The target is a macro domain-containing protein from Bacillaceae. The site of interest spans strands and the helices beside them, where hydrophobic side chains lie among polar and charged ones.

Target sequence: MIKIVEGNILNTDKNIIGHQVNCIGVMGAGLAKQIKNKYPIAFEQYKGLVDSHIEKRKLLGKHQIVIVDKNKYVSNLFGQESIGTQKQQTDYLALSESLNRLSSMAKSLNLSVALPHGIGCGLAGGDWEIVYDLIDSAFKDYEVTLVKFIQ

The starting design is a minibinder of 73 residues: MKEDDKKNPTEDEVIQLYMNILIDRGPGKEKFDKGMKLLKVFLEKNSEEELSKKTAKEIKEMLESKLDKYLKN

Modelled complex:
Amino acid sequence: MIKIVEGNILNTDKNIIGHQVNCIGVMGAGLAKQIKNKYPIAFEQYKGLVDSHIEKRKLLGKHQIVIVDKNKYVSNLFGQESIGTQKQQTDYLALSESLNRLSSMAKSLNLSVALPHGIGCGLAGGDWEIVYDLIDSAFKDYEVTLVKFIQ
Amino acid sequence: MKEDDKKNPTEDEVIQLYMNILIDRGPGKEKFDKGMKLLKVFLEKNSEEELSKKTAKEIKEMLESKLDKYLKN
């Protein structure tokens, strides 16, 4: 079940801050850059995973959780293989699978979840109507809060 | 916090250890929920006091062994 609030997701009281990441190992813009700046360990763990012996494309659909503070986690959702604005980078099947893994983990452990409103849709080029439906499906039986940025 | 091989991982650290295992060795979509149930049962049966007597490496090995048995089914 989706709830929408306004604010800055980095100030959420939810246990988990989710965001879409690529399989190249870059948090260079938007929310991903802000997460890297506020929670360097979230990037370090993500970069380490990408640089490991795992074939990078096989990270599509995966979900990595990183402890960033007491009762606070960053969830790296591998919803795109590459980067760039010349074409859509968001892989809807991968994003759906990563959201399902996040929802399953959060529900099992009773952890609250915040996602950015418009996840996967800015620079990565996803269609919000589609992505909203993926989120609604993944969180059918468990609450998720979408945080819509206001200045 | 202590070094990576510290003896007293928190519950959050155990969760992260298991989720990292599931990235590399996790079941497909339908079995993922069963993998989460395995972690939940593990946390219920192994109190914070019992886990505090083990290193993070020992806990990781316990969880890997349990997951391996699960995946053989």
């Amino acid at each position: 079940m989706i709830k929408i609030v306004e604010g800055n997701i980095l100030n959420t009281d939810k246990n988990i801050i989710g965001h879409q990441v690529n399989c190249i190992g870059v948090m260079g813009a938007g929310l991903a850059k802000q997460i890297k700046n506020k929670y360097p360990i979230a990037f370090e763990q993500y970069k380490g995973l990408v640089d490991s012996h795992i074939e990078k494309r096989k990270l599509l659909g995966k979900h990595q959780i990183v402890i960033v503070d007491k009762n606070k986690y960053v969830s790296n959702l591998f919803g795109q293989e590459s980067i760039g604005t010349q074409k859509q980078q968001t892989d809807y099947l991968a994003l759906s699978e990563s959201l399902n893994r996040l929802s399953s983990m959060a529900k099992s452990l009773n952890l609250s979840v915040a996602l950015p409103h418009g996840i996967g849709c800015g620079l990565a080029g996803g269609d919000w109507e589609i992505v909203y439906d993926l989120i609604d499906s993944a969180f059918k039986d468990y609450e998720v809060t979408l945080v819509k940025f206001i200045q | 916090m202590k070094e990576d091989d510290k003896k007293n991982p928190t519950e959050d650290e155990v969760i992260q250890l298991y989720m990292n295992i599931l990235i590399d060795r996790g079941p497909g979509k339908e079995k993922f929920d069963k993998g989460m149930k395995l972690l939940k049962v593990f946390l219920e049966k192994n109190s914070e006091e019992e886990l505090s007597k083990k290193t993070a490496k020992e806990i990781k090995e316990m969880l890997e062994s349990k997951l391996d048995k699960y995946l053989k089914n």

Every structure and binding effect described here is a computed prediction, and none has been measured. Each trial makes one mutation in the binder and compares the result with the baseline, the best design so far.

## Trial 1: Proline in the first helix

Binder I15, in the first helix, rests against target L109. In what direction, if any, does I15→P move predicted binding?

Sharply downward, so I15 stays. The variant has no reliable pose on the target. Proline cannot donate a backbone hydrogen bond, so it probably disturbs the helix as well as shortening a hydrophobic contact.

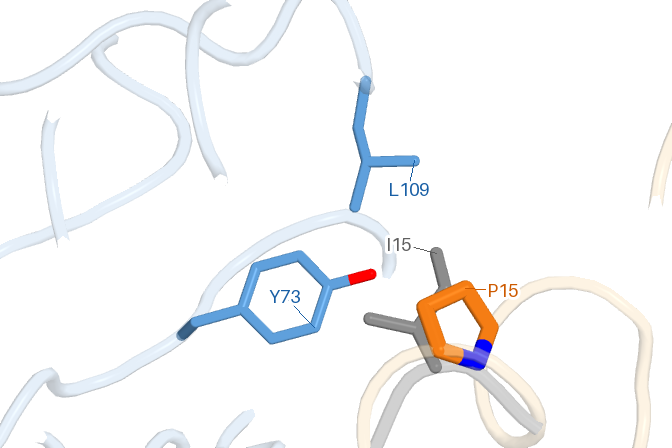
I15→P near target Y73 and L109, with the variant laid onto the earlier pose, the old side chain gray, the new one orange and target residues blue. Dashes in these pictures mark polar contacts in a single prediction; the text follows the consensus of the predictions, so the two can differ.

## Trial 2: Alanine in a loop

P27, in the loop between the binder's first two helices, only grazes target R101. Is the P27→A variant predicted to bind more tightly than the baseline?

No, less tightly, and it is dropped. Its placement becomes uncertain, which so light a contact hardly explains. Proline's rigidity may help hold the loop in shape.

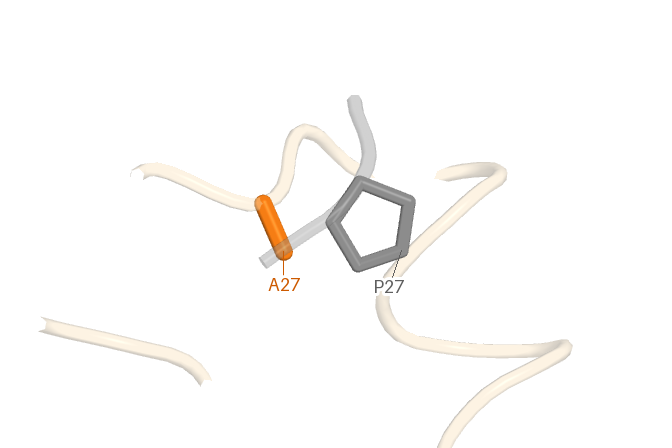
P27→A, with no target residue close enough to draw.

## Trial 3: Leucine in the second helix

Binder K40, in the second helix, brushes target S108. Does K40→L make this a weaker binder in the model?

Yes, much weaker, so lysine remains. No dependable pose emerges, and the faint original contact does not account for a loss this large.

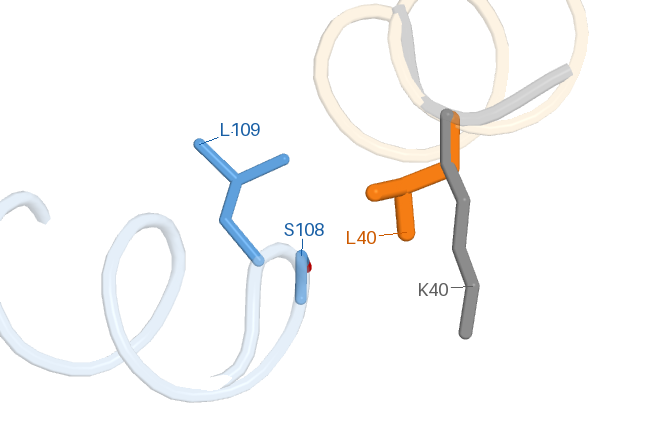
K40→L near target S108 and L109, with the variant laid onto the earlier pose.

## Trial 4: Alanine at position 36

M36, in the binder's second helix, nestles against target M105, S108 and L109. Weaker or stronger: what is predicted for the binder with M36→A?

Far weaker, and the mutation is discarded. The model cannot place this variant with confidence. Alanine is probably too short to cover the largely hydrophobic patch that methionine reaches.

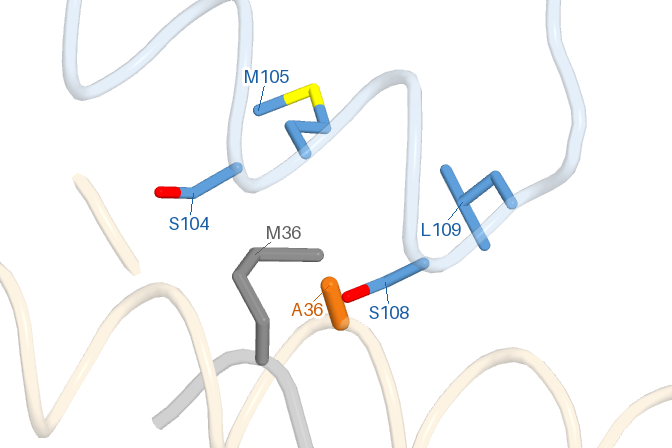
M36→A beside target S104, M105, S108 and L109.

## Trial 5: Tyrosine at position 39

Binder L39, also in the second helix, leans on target L109. Which way, if at all, does L39→Y shift computed binding?

Steeply downward, so L39 is kept. The variant finds no convincing pose. Binder I15, M36 and L39 all gather around target L109, and a broad ring with a polar tip may not fit among them.

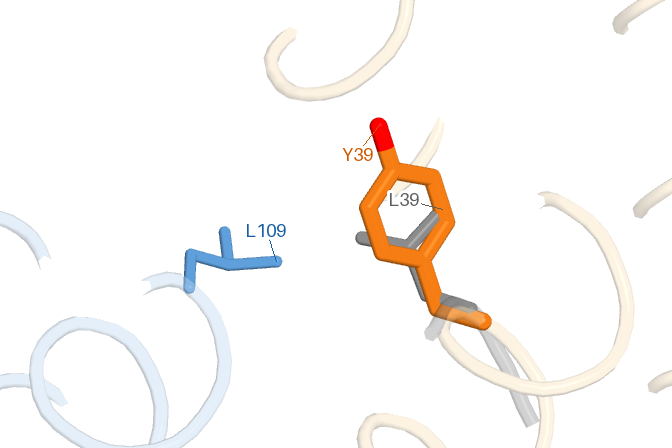
L39→Y beside target L109, with the variant laid onto the earlier pose.

## Trial 6: Valine at position 13

E13, in the binder's first helix, lies against target I67. Should we expect the E13→V variant to bind more tightly than the baseline?

No, the prediction is looser binding, and E13 stays. The pose is now uncertain. Valine may seem a natural partner for isoleucine, but it is shorter than glutamate and less suited to a helix, and either could matter.

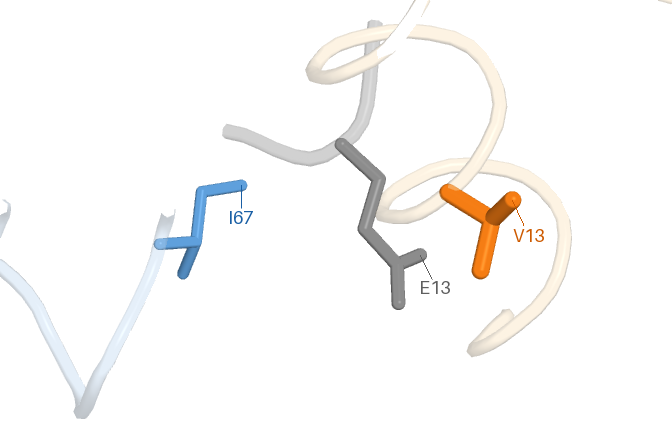
E13→V beside target I67.

## Trial 7: Methionine at position 12

Binder D12, in the first helix, touches target I67 and Y73 and forms a hydrogen bond with Y73. Does D12→M weaken predicted binding?

No, it strengthens it greatly, and this variant becomes the baseline. M12 keeps both neighbors, adds target N71 and K72, and has a backbone hydrogen bond with Y73. A flexible, uncharged chain probably settles against this surface better than aspartate, whose charge is costly to shield from water.

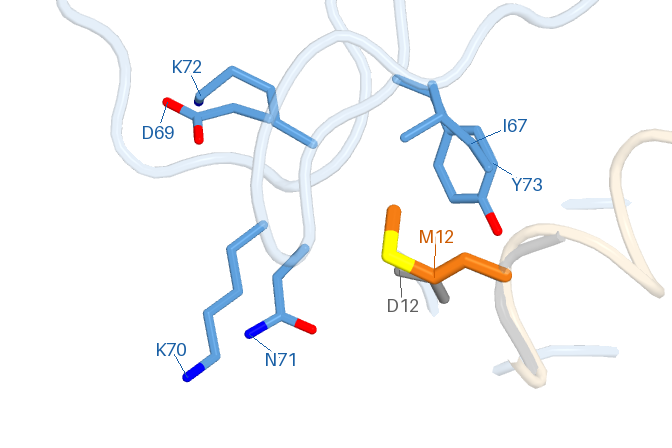
D12→M among target I67, D69, K70, N71, K72 and Y73.

## Trial 8: Glutamate at position 16

Q16, in the binder's first helix, sits against target I67 and hydrogen-bonds to its backbone. With Q16→E, is modelled binding weaker or stronger?

Neither, so the baseline keeps Q16. E16 makes the same contact and also bonds to the I67 backbone. The two side chains have nearly the same reach, which seems to matter more here than charge.

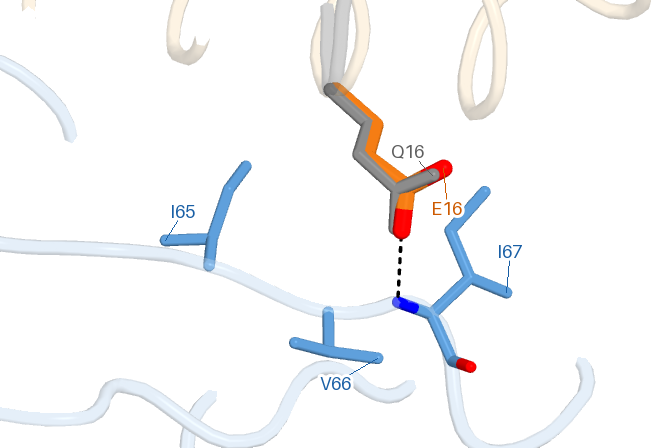
Q16→E beside target I65, V66 and I67.

## Trial 9: Tyrosine at position 32

Binder F32, in the second helix, presses against target R101 and S104. Where does F32→Y take predicted binding: up, down or nowhere?

It stays about where it is, and F32 is retained. Y32 still lies against R101, loses the S104 contact, and forms hydrogen bonds to target H63 and the backbone of R101. Those bonds may only repay the cost of taking a hydroxyl out of water.

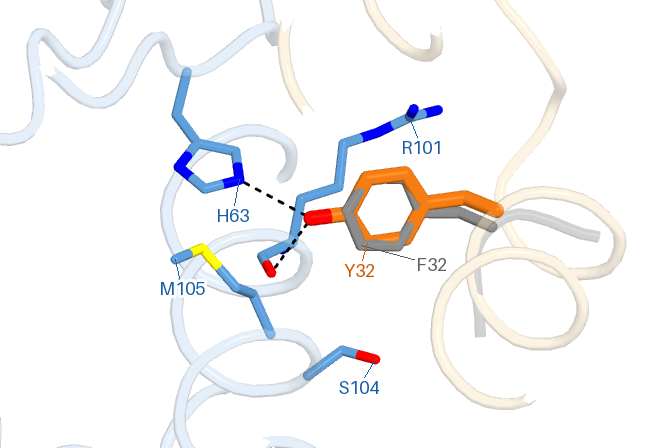
F32→Y among target H63, R101, S104 and M105.

## Trial 10: Methionine at position 23

In the baseline, I23 of the binder's first helix touches target L49, H63 and Q64, and has a backbone hydrogen bond with target K62. Does the I23→M variant bind more tightly in the model?

No, about as tightly, so I23 remains. M23 keeps L49, Q64 and the hydrogen bond, and rests against K62 in place of H63. This spot appears to accept either hydrophobic shape.

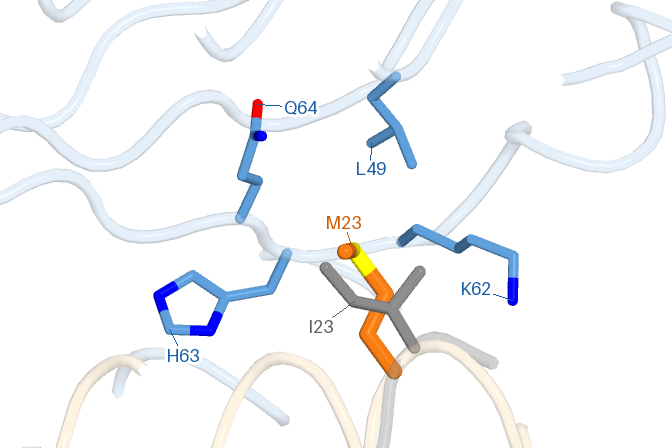
I23→M among target L49, K62, H63 and Q64.

## Trial 11: Valine at position 32

Binder F32 still lies against target R101 and S104. Is F32→V expected to make the binder weaker?

Yes, far weaker, and it is set aside. No trustworthy pose is found. Since tyrosine is tolerated and valine is not, the position probably needs the reach and flat face of an aromatic ring against R101.

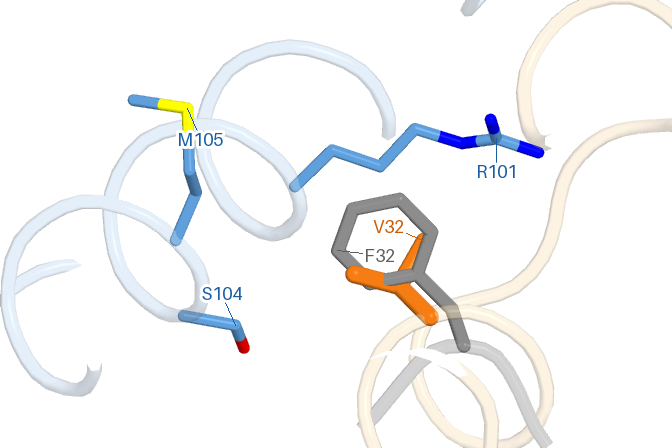
F32→V beside target R101, S104 and M105.

## Trial 12: Tryptophan at position 12

Binder M12 contacts target I67, N71, K72 and Y73. Weaker or stronger: how does the binder with M12→W come out in the prediction?

Much weaker, so M12 stays. The binder adopts a different pose, with W12 against target I41, I67 and V68. Hydrophobic character alone is evidently not enough: the rigid double ring probably cannot fit where methionine bends into place.

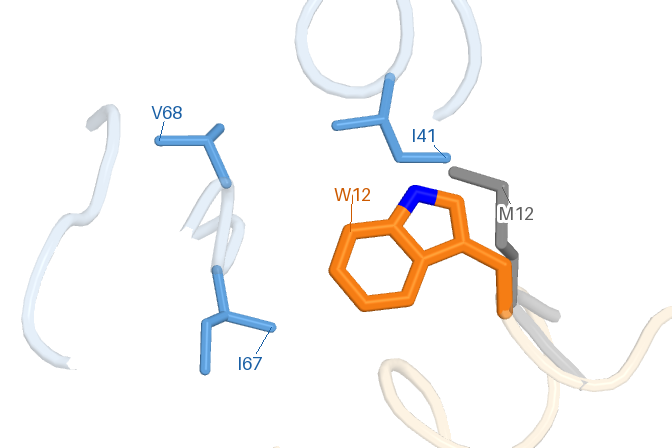
M12→W near target I41, I67 and V68, with the old binder laid onto the new pose.

## Trial 13: Phenylalanine at position 36

Binder M36 covers target M105, S108 and L109. In what direction, if any, does M36→F move computed binding?

Far downward, and methionine is kept. The model cannot settle on a pose. With both alanine and phenylalanine faring badly, this patch seems to need a side chain that is long but also slim and pliable.

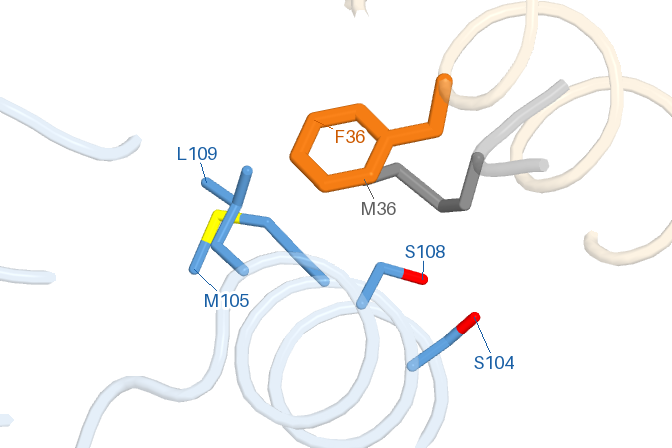
M36→F beside target S104, M105, S108 and L109.

## Trial 14: Asparagine at position 16

Binder Q16 rests on target I67 and bonds to its backbone. Is the Q16→N variant predicted to hold the target more tightly than the baseline does?

No, far less tightly, and it is not carried forward. N16 still touches I67 and bonds to its backbone, but in a different pose that also brings it against target Q45. Asparagine is one carbon shorter than glutamine or glutamate, so it may be unable to make that bond from the original position.

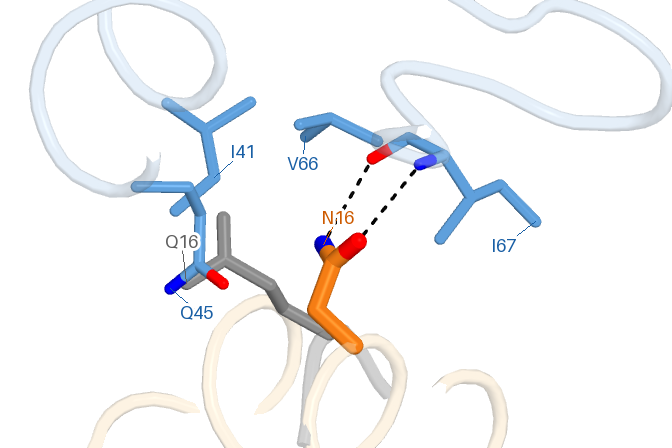
Q16→N near target I41, Q45, V66 and I67, with the old binder laid onto the new pose.

## Trial 15: Leucine at position 29

K29, in the binder's second helix, touches target N100. Does K29→L weaken the binder's predicted grip?

No, it strengthens it, and the variant becomes the new baseline. L29 keeps N100 and adds target E97 and R101. Leucine probably fits against the carbon stems of these polar side chains, and removing a positive charge near R101 may also help.

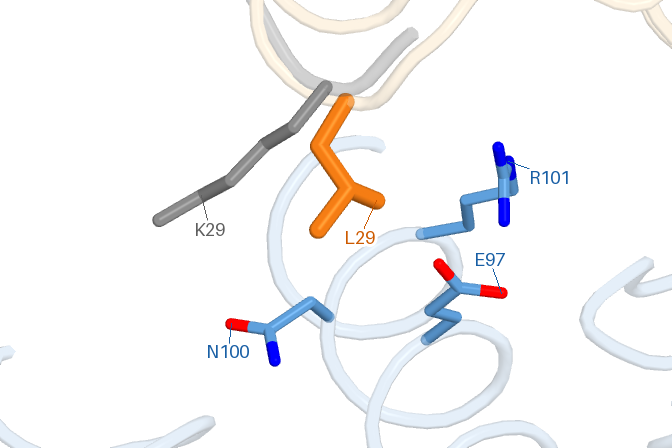
K29→L beside target E97, N100 and R101.

## Trial 16: Glutamate at position 31

Binder K31, in the second helix, makes no lasting contact with the target. Is predicted binding weaker or stronger with K31→E?

Neither, so K31 remains. E31 also stays clear of the target, which is probably why reversing the charge matters so little.

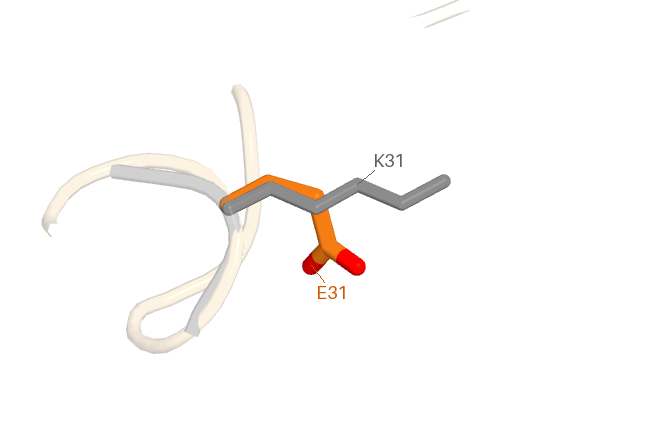
K31→E, with no target residue near enough to draw.

## Trial 17: Serine in a loop

T55, in a binder loop, has no persistent target contact. Which way, if any, does T55→S push modelled binding?

It leaves it essentially unchanged, and T55 is kept. S55 makes no lasting contact either, and losing a methyl group away from the interface would be expected to do little.

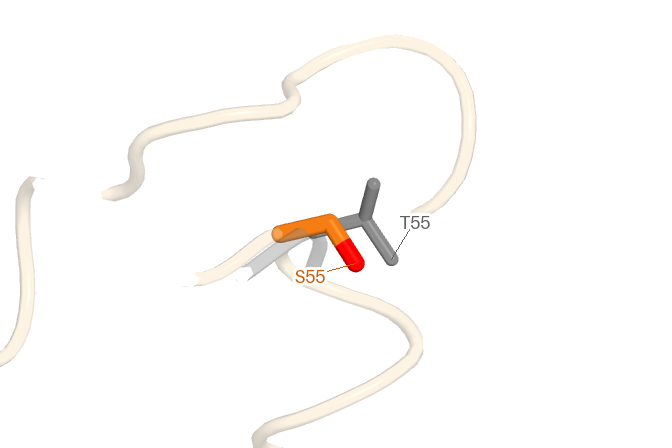
T55→S, with no target residue within drawing range.

## What the predictions favor

The best design carries D12→M and K29→L. It is predicted to bind far better than the starting design, with a confidently modelled interface.

Final sequence: MKEDDKKNPTEMEVIQLYMNILIDRGPGLEKFDKGMKLLKVFLEKNSEEELSKKTAKEIKEMLESKLDKYLKN

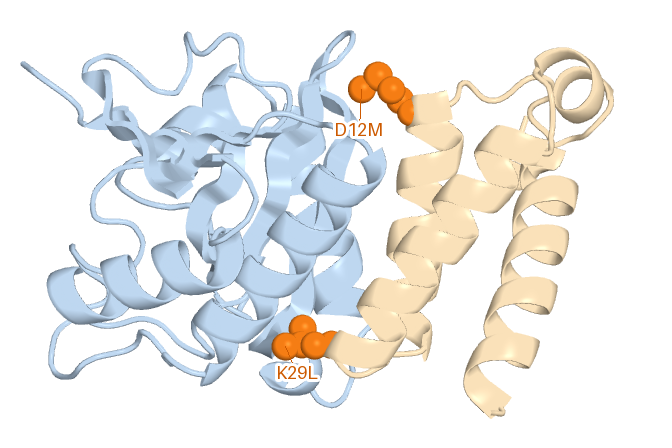
The whole final complex, with the target pale blue, the binder pale orange and the side chains that differ from the start as orange spheres.

Along the binder's first helix, the predictions favor flexible methionine at position 12, against target I67 and N71 to Y73, over aspartate or tryptophan. Position 16 needs the length of glutamine or glutamate to meet the target's I67 backbone, and position 13 does better with glutamate than valine. M19, never varied, lies against target H63, I65 and M105, while position 23 accepts isoleucine or methionine near target L49 and Q64.

Along the second helix, they favor leucine at 29 against target E97, N100 and R101, and an aromatic ring at 32 against R101. Binder D33, also untested, hydrogen-bonds to target S104. Binder M36 and L39, joined by I15 from the first helix, form a hydrophobic cluster around target L109 that tolerates none of the replacements tried.

The predictions argue against proline at 15, bulky rings at 12, 36 and 39, and shortened side chains at 16, 32 and 36. Binder P27 and K40 are worth keeping despite their modest contacts, whereas the mutations at 31 and 55, off the interface, make little difference. Above all, this target appears to want side chains matched to each patch in length and shape.